# Shaping a minibinder against an Asanoa NIPSNAP protein

The target is a NIPSNAP protein from Asanoa, or possibly one domain of it: MFVQIIQGHVRDPGQLKAAMDQWIRDLSPGAEGWINSTGGVTDDGEFIGLACFTDIHSAQRNSERPEQDQWWQRTSKLFDGEVQFHDADDAVAERPGDPNQAGFVQILQGQGSDRDRALTLLLGDSEEWAQFRPDVLGTTACSYGDGEYTMAVYFTDEPAARAGERKPLPPKLAEEAAELAKLQVHKTRYFDLHTPWIEEP

The starting design is a 77-residue minibinder: SLYKKQQKFLRKQAKKASPPIRLVIIKLLSKLYEFYAMMKRRKRRGGGGDDDEEMEIEMIIFFLLLLVALYRIMKNQ

Predicted structure:
């Protein structure tokens, strides 16, 4: 799965939401290979969005559409300062539930030392995690650059997510979480999307 | 649904697999989801209600391809 990550500061989340709604209405029918998109604006005005495509070629075909370029030329003006892009050409989705039902999304961004080990620790015991955290509807893990990552975690709602954070980890999951923490190179940045924008065709 | 049955099967295989094979199965679970999402898009775009049987046949064929890929990787371990 190919994922393009777009992030930057916006002054007016409502104007950005309107631009995203226009994309869904007018451009998404022609976006061949578009799987879904997740995004939102944090309380601090930071937008982050994940646009998921079947492969990089589908994303490139979409980006070459004149109407896509016109849409971006208008939409980029809503951002305050620099807009960052990250391209993950081998993103991994885990779907114990239906992310379209999510009332809260948390996006984690950072840098790790061993991508394959991190994925095995996070997703290799998916049945155990699903039983322990039924509030987690899915994850999308994106890797790019020099061990950089972005991961979207889809929750039923924020109260359930926060209650789950307070649950003591079973010993097996605690060992895996401790090992995963050792793979982190820098502090994780968190994006709390209290009003997540979750779109699919 | 058929997707949920296929997902459950792969998750059971991942649970008993060695770490290298478990990572392969995690990636196959992601590919299964991607295909399912694309099939759902085709069904909605086609406006159909009678295409469910065709979608199931395509899901079966794709799942068999995933199992062949898994077998080949396991054979080379």
């Amino acid at each position: 799965m190919f994922v393009q990550i777009i992030q930057g500061h916006v002054r007016d989340p409502g104007q950005l939401k309107a631009a995203m709604d226009q994309w869904i209405r007018d451009l998404s029918p022609g976006a061949e290979g578009w799987i879904n998109s997740t995004g939102g604006v944090t309380d601090d005005g930071e937008f982050i969005g994940l646009a998921c495509f079947t492969d990089i070629h589908s994303a490139q075909r979409n980006s070459e559409r004149p109407e896509q370029d016109q849409w971006w030329q208008r939409t980029s003006k809503l951002f305050d300062g620099e807009v960052q892009f990250h391209d993950a050409d081998d993103a991994v989705a885990e779907r114990p539930g239906d992310p379209n039902q999510a009332g809260f999304v948390q996006i984690l961004q950072g840098q790790g030392s061993d991508r394959d080990r991190a994925l095995t620790l996070l997703l290799g015991d998916s049945e155990e995690w699903a039983q322990f955290r039924p509030d987690v509807l899915g994850t999308t893990a994106c890797s790019y650059g020099d061990g950089e990552y972005t991961m979207a975690v889809y929750f039923t709602d924020e109260p359930a997510a926060r209650a789950g954070e307070r649950k003591p980890l079973p010993p097996k999951l605690a060992e895996e979480a401790a090992e995963l923490a050792k793979l982190q190179v820098h502090k994780t940045r968190y994006f709390d999307l209290h009003t997540p924008w979750i779109e699919e065709p | 649904s058929l997707y949920k049955k296929q997902q459950k099967f792969l998750r059971k295989q991942a649970k008993k697999a060695s770490p290298p094979i478990r990572l392969v199965i995690i990636k196959l679970l992601s590919k299964l989801y991607e295909f399912y999402a694309m099939m759902k898009r085709r069904k909605r775009r086609g406006g159909g209600g009678d295409d469910d049987e065709e979608m199931e046949i395509e899901m079966i064929i794709f799942f068999l391809l995933l199992l062949v890929a898994l077998y080949r990787i396991m054979k080379n371990q």

The site takes in a target strand and its adjoining loops, from Asp90 to Pro96, a partly helical stretch from Arg115 to Glu128, and a patch around Met1, Ile35, Asn36 and the C-terminus. The binder meets it with helices 1 and 2. All structures and binding outcomes here are computed predictions, and none comes from an experiment.

Each mutant is made from the best design so far, called the reference, and compared with it.

## Along the target's strand and the loop after it

How is predicted binding affected by changing the binder's Ser30 to Thr? It isn't, really. In helix 2, Ser30 rests against the target's Val92 and Ala93 and hydrogen-bonds to the Ala93 backbone. Threonine keeps that bond and the Val92 contact but gives up the packing on Ala93, while contacts shift at the binder's Arg11 and Ile26. An extra methyl group seems tolerable when the hydroxyl remains. The starting design stays the reference.

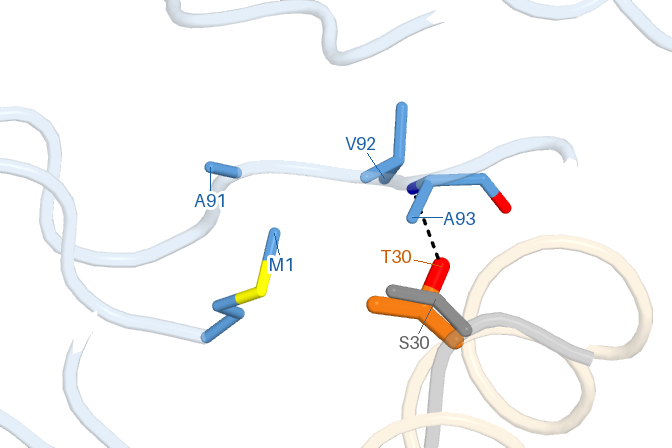
Ser30 to Thr beside target Val92 and Ala93, with the old side chain gray, the new one orange and target residues blue. Dashes in these pictures mark polar contacts in a single prediction; the text counts only contacts that most of the models share.

Would the binder be expected to bind better or worse after changing its Arg11 to Glu? Worse, apparently. From helix 1, Arg11 forms a salt bridge with target Glu94, hydrogen-bonds to the Arg95 backbone and lies against Pro96 and Glu127. The mutant cannot be placed reliably on the target, but a negative charge would plausibly be repelled by these glutamates.

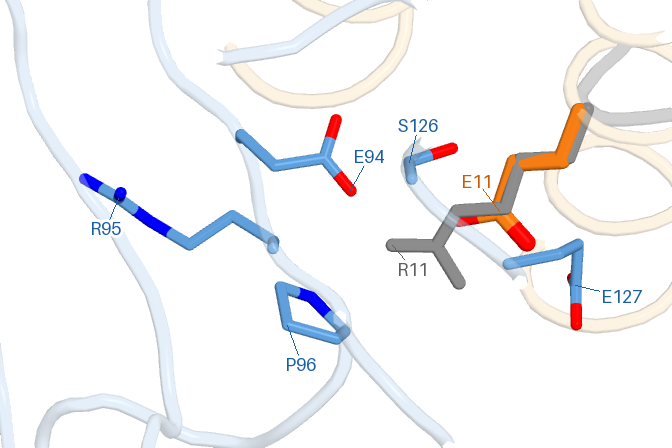
Arg11 to Glu, overlaid on the reference pose near target Glu94, Arg95 and Glu127.

Could you say whether changing Gln7 to Met in helix 1 is likely to hurt the interaction? Yes, it is predicted to hurt. The binder's glutamine hydrogen-bonds to the backbone of target Arg95. Methionine has a similar reach but no amide, which may explain the setback, although the mutant's own contacts are uncertain.

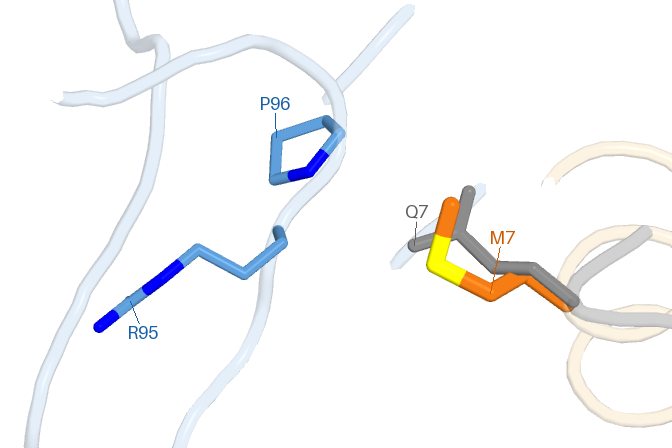
Gln7 to Met, with target Arg95 and Pro96.

How does changing the binder's Tyr33 to Lys affect modelled binding? Negatively. This helix 2 tyrosine lies against target Ala93 and Arg95 and hydrogen-bonds to Asn36. No dependable arrangement emerges for the mutant. Lysine lacks the broad ring and would bring a positive charge toward Arg95, and either could be costly.

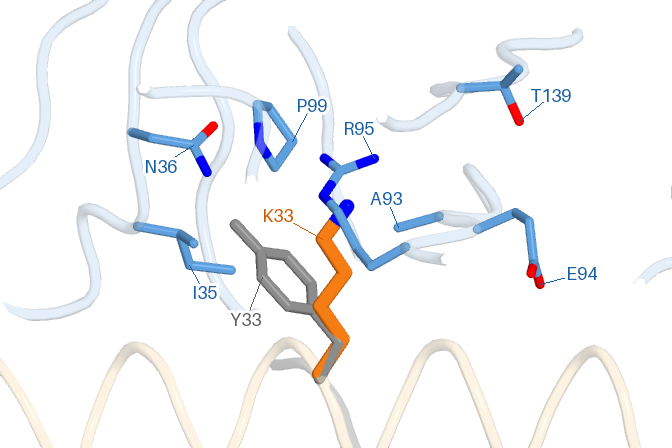
Tyr33 to Lys, overlaid on the reference pose near target Asn36, Ala93 and Arg95.

## The patches flanking the strand

Should the binder do better or worse with Lys15 to Asn in helix 1? Worse, by the prediction. Lys15 makes a salt bridge with target Glu128. Asparagine is shorter and neutral, so losing that attraction is a reasonable explanation, though how this mutant would sit is unresolved.

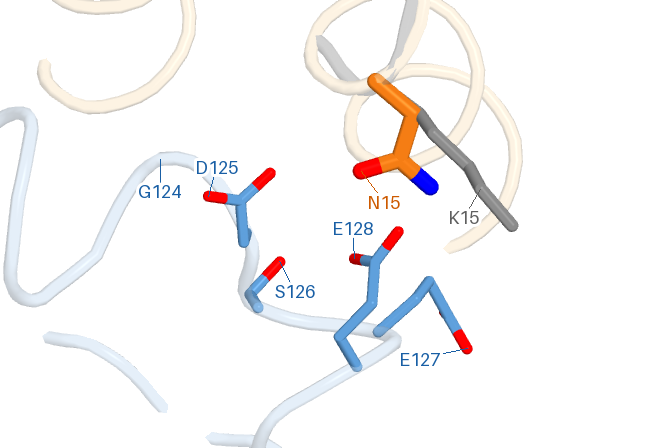
Lys15 to Asn, overlaid on the reference pose beside target Gly124 through Glu128.

Is Ala37 to Phe in the binder's helix 2 likely to harm the interaction? Yes, the computed outcome is worse. Ala37 only grazes target Ile35, and with phenylalanine there is no trustworthy model of the complex. The ring may be too bulky for the space: a light contact need not mean that there is a cavity to fill.

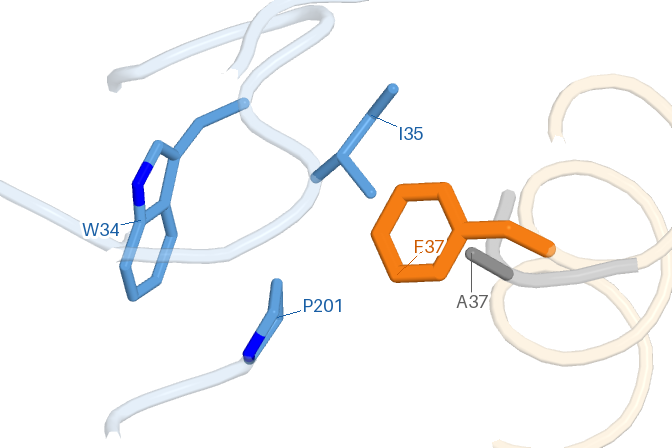
Ala37 to Phe, with target Trp34, Ile35 and Pro201.

What does Lys4 to Trp, near the start of helix 1, do to predicted binding? Very little. Lys4 brushes the target's Arg95, Pro96 and Gly97. Tryptophan settles against Gly97, while the binder's Arg11 loses its packing on target Glu127. This edge of the site seems to accept a large ring without rewarding it, and the substitution is not kept.

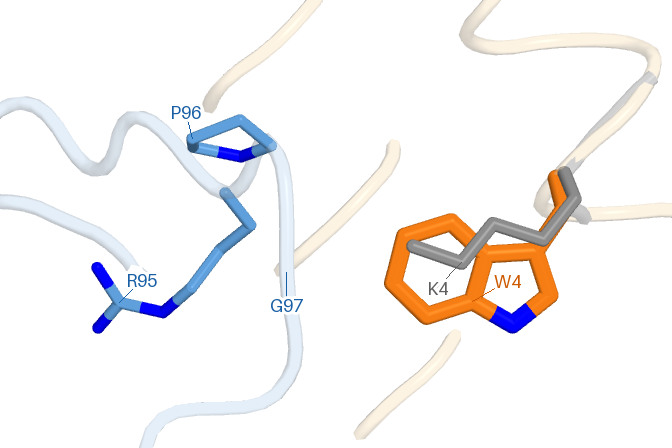
Lys4 to Trp, with target Arg95, Pro96 and Gly97.

Would binding be stronger or weaker after changing the binder's Ile26 to Thr? It is expected to be weaker. Ile26, in helix 2, nestles against target Leu123 and Gly124. Threonine is also branched, but it is smaller and polar, so it probably covers this nonpolar surface less well. The mutant's position is too uncertain to confirm that.

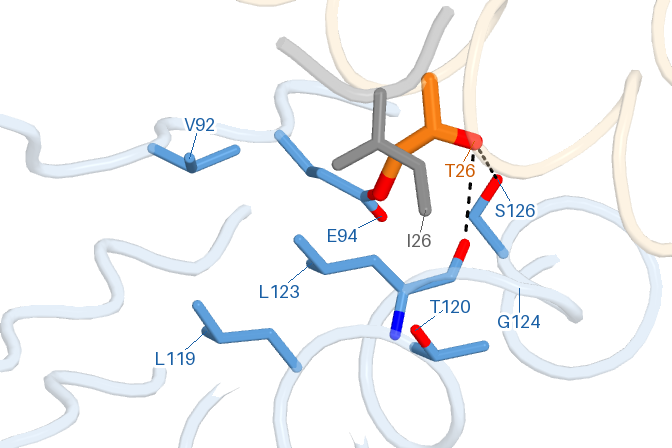
Ile26 to Thr, with target Val92, Leu119, Leu123 and Gly124.

## Around target Ala93 and Glu94

Would you expect changing the binder's Ser30 to Asp to hurt? Yes, the prediction is that it does, and it yields no convincing bound arrangement. Serine and threonine both hydrogen-bond to the backbone of target Ala93. Charged aspartate cannot donate a hydrogen bond as their hydroxyls can, and it would be costly to bury beside Val92, which may be why only threonine is tolerated as a replacement.

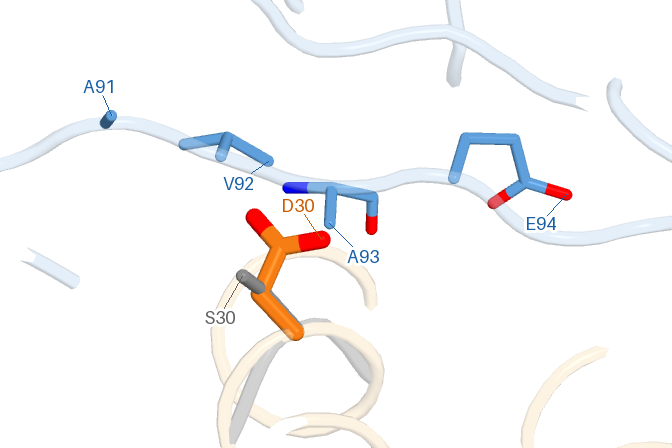
Ser30 to Asp, overlaid on the reference pose along target Ala91 through Glu94.

How does computed binding respond to Arg11 to Asn in the binder? It suffers, and again the complex is poorly defined. Asparagine is neutral, so repulsion alone cannot account for both results at this position. A likelier common cause is the loss of arginine's reach and positive charge near target Glu94 and Glu127.

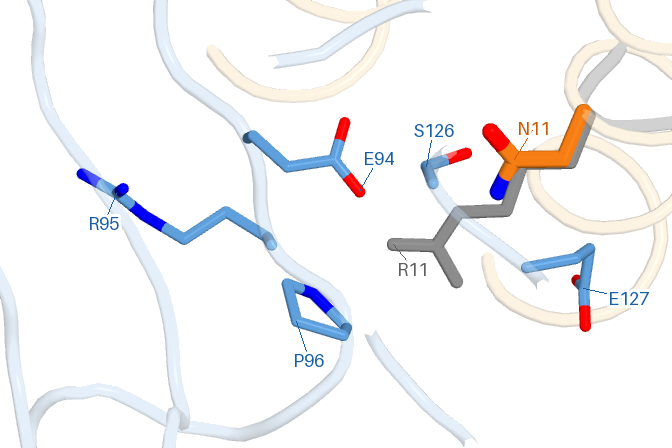
Arg11 to Asn, overlaid on the reference pose near target Glu94, Pro96 and Glu127.

Does the binder fare better or worse with Tyr33 to His? Worse, in the prediction, with no clear placement on the target. Histidine keeps an aromatic ring, but a smaller one that may not reach target Asn36 while covering Ala93 and Arg95. Together with the lysine mutant, this suggests that tyrosine's combination of ring and hydroxyl suits the spot.

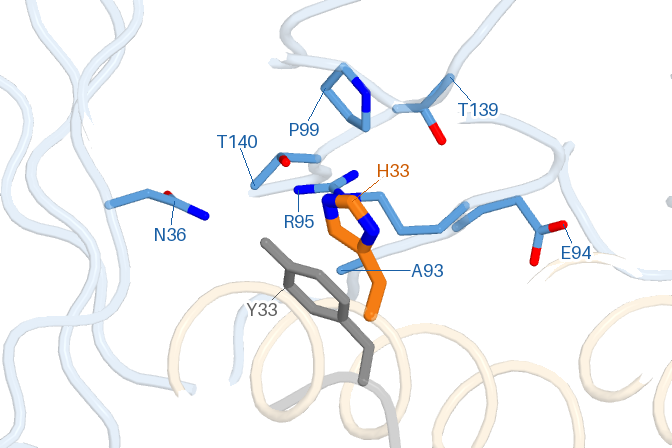
Tyr33 to His, overlaid on the reference pose near target Asn36, Ala93 and Arg95.

Could you tell whether Leu29 to Lys in helix 2 is likely to hurt the interaction? No, it is predicted to help a great deal. The binder's leucine makes only glancing contact with target Ala93, whereas lysine forms a salt bridge with Glu94 and a hydrogen bond to Ser126. A long side chain with a positive tip appears well matched to these polar groups.

Meanwhile, the binder's Gln7 loses its bond to the target's Arg95 backbone, and Arg11 loses its salt bridge with Glu94, so neither contact seems indispensable once Lys29 is present. This mutant becomes the reference.

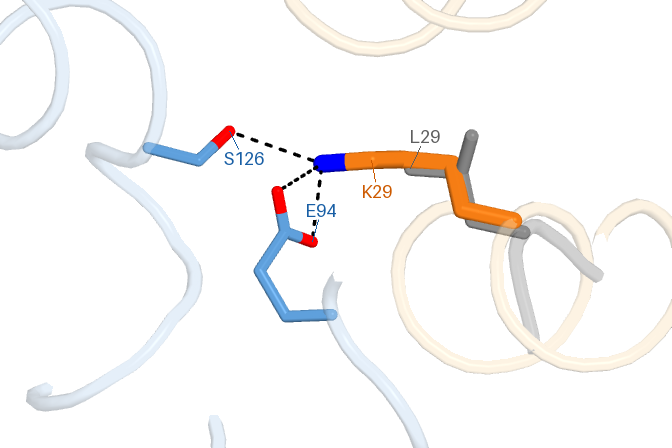
Leu29 to Lys, with target Glu94 and Ser126.

## Along the target's stretch from Arg115 to Asp125

How is modelled binding affected by Lys27 to Gln in helix 2? Hardly at all. The binder's Lys27, which pairs with target Asp90 in the starting design, sits near the like-charged Arg115 in the reference. Glutamine removes that pairing of positive charges but only skims Asp90 and Val92, so it may offer little of its own. The reference keeps Lys27.

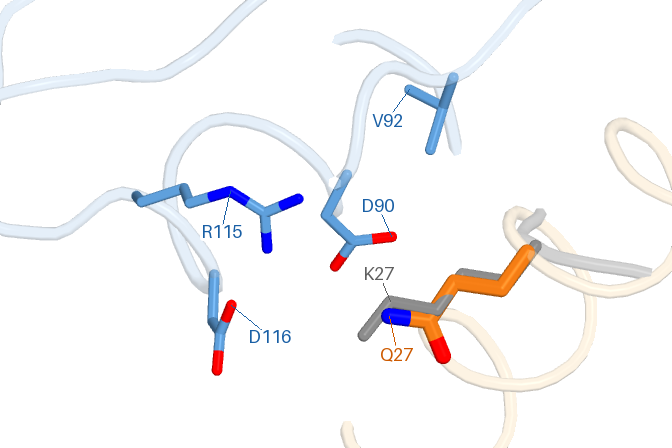
Lys27 to Gln, with target Asp90, Val92 and Arg115.

Would the binder bind better or worse after Arg22 to Lys in helix 2? Better, according to the prediction. Arginine lies against target Gly124 and forms a salt bridge with Asp125, but it also comes close to the target's positive Lys172. Lysine keeps the favorable contacts, adds packing on Thr120 and a hydrogen bond to the Gly124 backbone, and avoids the close approach to Lys172. A snugger fit, less repulsion or both could explain the gain. The new reference carries Lys22 and Lys29.

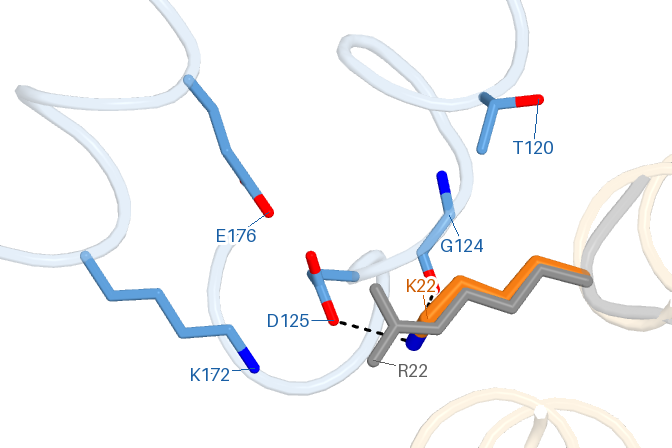
Arg22 to Lys, with target Thr120, Gly124, Asp125 and Lys172.

## Binder helix 3 and the surroundings of target Ser126

Is Glu58 to Asn in helix 3 likely to weaken the interaction? No, predicted binding stays about the same. Neither side chain makes lasting contact with the target. A salt bridge appears elsewhere, between binder Lys40 and target Glu200, but it brings no evident benefit, and the substitution is not carried forward.

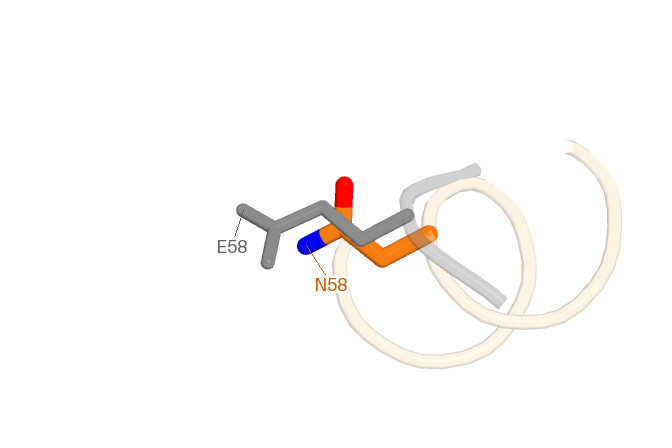
Glu58 to Asn, with no target residue near enough to be drawn.

What happens to expected binding when the binder's Lys29 is changed to Met? It declines. The salt bridge with target Glu94 and the hydrogen bond to Ser126 disappear, and methionine finds no stable contact in their place. It is long and flexible like lysine but nonpolar like the original leucine, so both comparisons point to the charged tip as the useful feature. Lys29 stays.

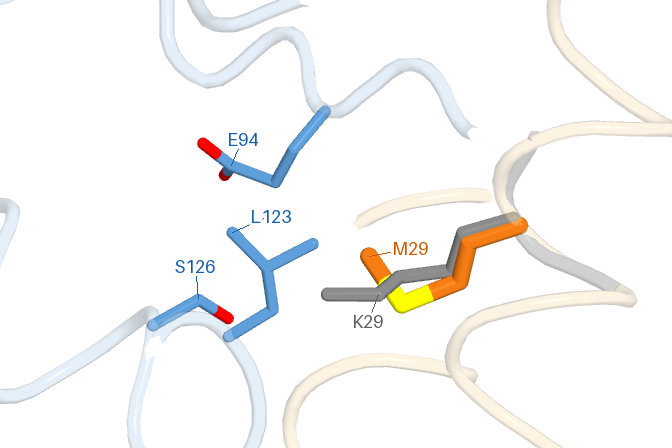
Lys29 to Met, with target Glu94, Leu123 and Ser126.

Would the binder hold the target more or less tightly after Ala14 to Glu in helix 1? Neither, binding is predicted to be similar. The binder's alanine scarcely reaches target Gly124. Glutamate presses against that residue and hydrogen-bonds to the side chain and backbone of Ser126. However, it also approaches the negative Glu94, and binder Lys15 loses its packing on target Glu128. The gains and costs may cancel, and the reference is unchanged.

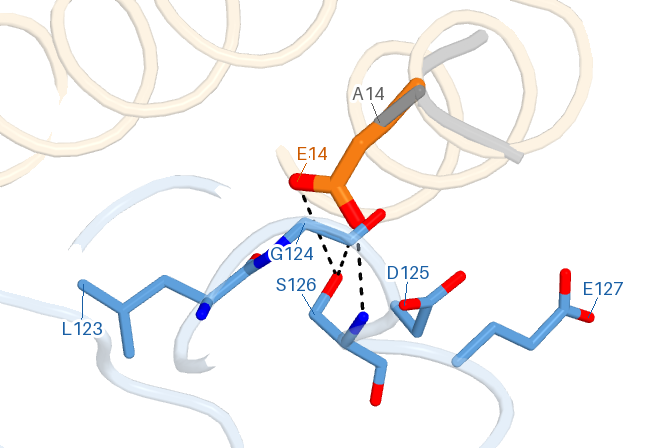
Ala14 to Glu, with target Gly124, Ser126 and Glu127.

## The interface as a whole

The best design combines Leu29 to Lys with Arg22 to Lys and is predicted to bind far better than the start, through a confidently modelled interface. Its sequence is: SLYKKQQKFLRKQAKKASPPIKLVIIKLKSKLYEFYAMMKRRKRRGGGGDDDEEMEIEMIIFFLLLLVALYRIMKNQ

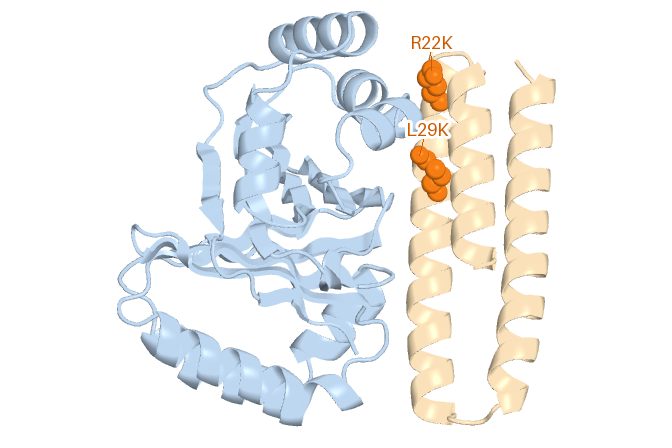
The final complex, with the target pale blue, the binder pale orange and the substituted side chains, Lys22 and Lys29, as orange spheres.

The predictions favor long, positive side chains facing the target's acidic residues. Binder Lys29 links target Glu94 and Ser126, and Lys22 pairs with Asp125, where it does better than arginine. Arg11 and Lys15 are preferred to the replacements tried; in the final model, Arg11 forms a salt bridge with target Glu127 and Lys15 rests on Glu128.

Along helix 2, they favor nonpolar Ile26 against target Leu123, a small hydroxyl side chain at position 30 for the Ala93 backbone, and Tyr33 spanning Ala93, Arg95 and Asn36. The binder's Leu23, Glu34, Met38, Arg41, Arg44 and Arg45 extend the interface, though no mutant tests them.

The predictions argue against acidic residues at binder positions 11 and 30, a bulky ring at 37, a nonpolar side chain at 29, a smaller polar one at 26 and, at least in the starting design, methionine at 7. The substitutions tried at 4, 14, 27 and 58 make little difference. What the modelled target rewards most is a positive charge placed to make a salt bridge and a hydrogen bond together, with the neighboring packing left intact.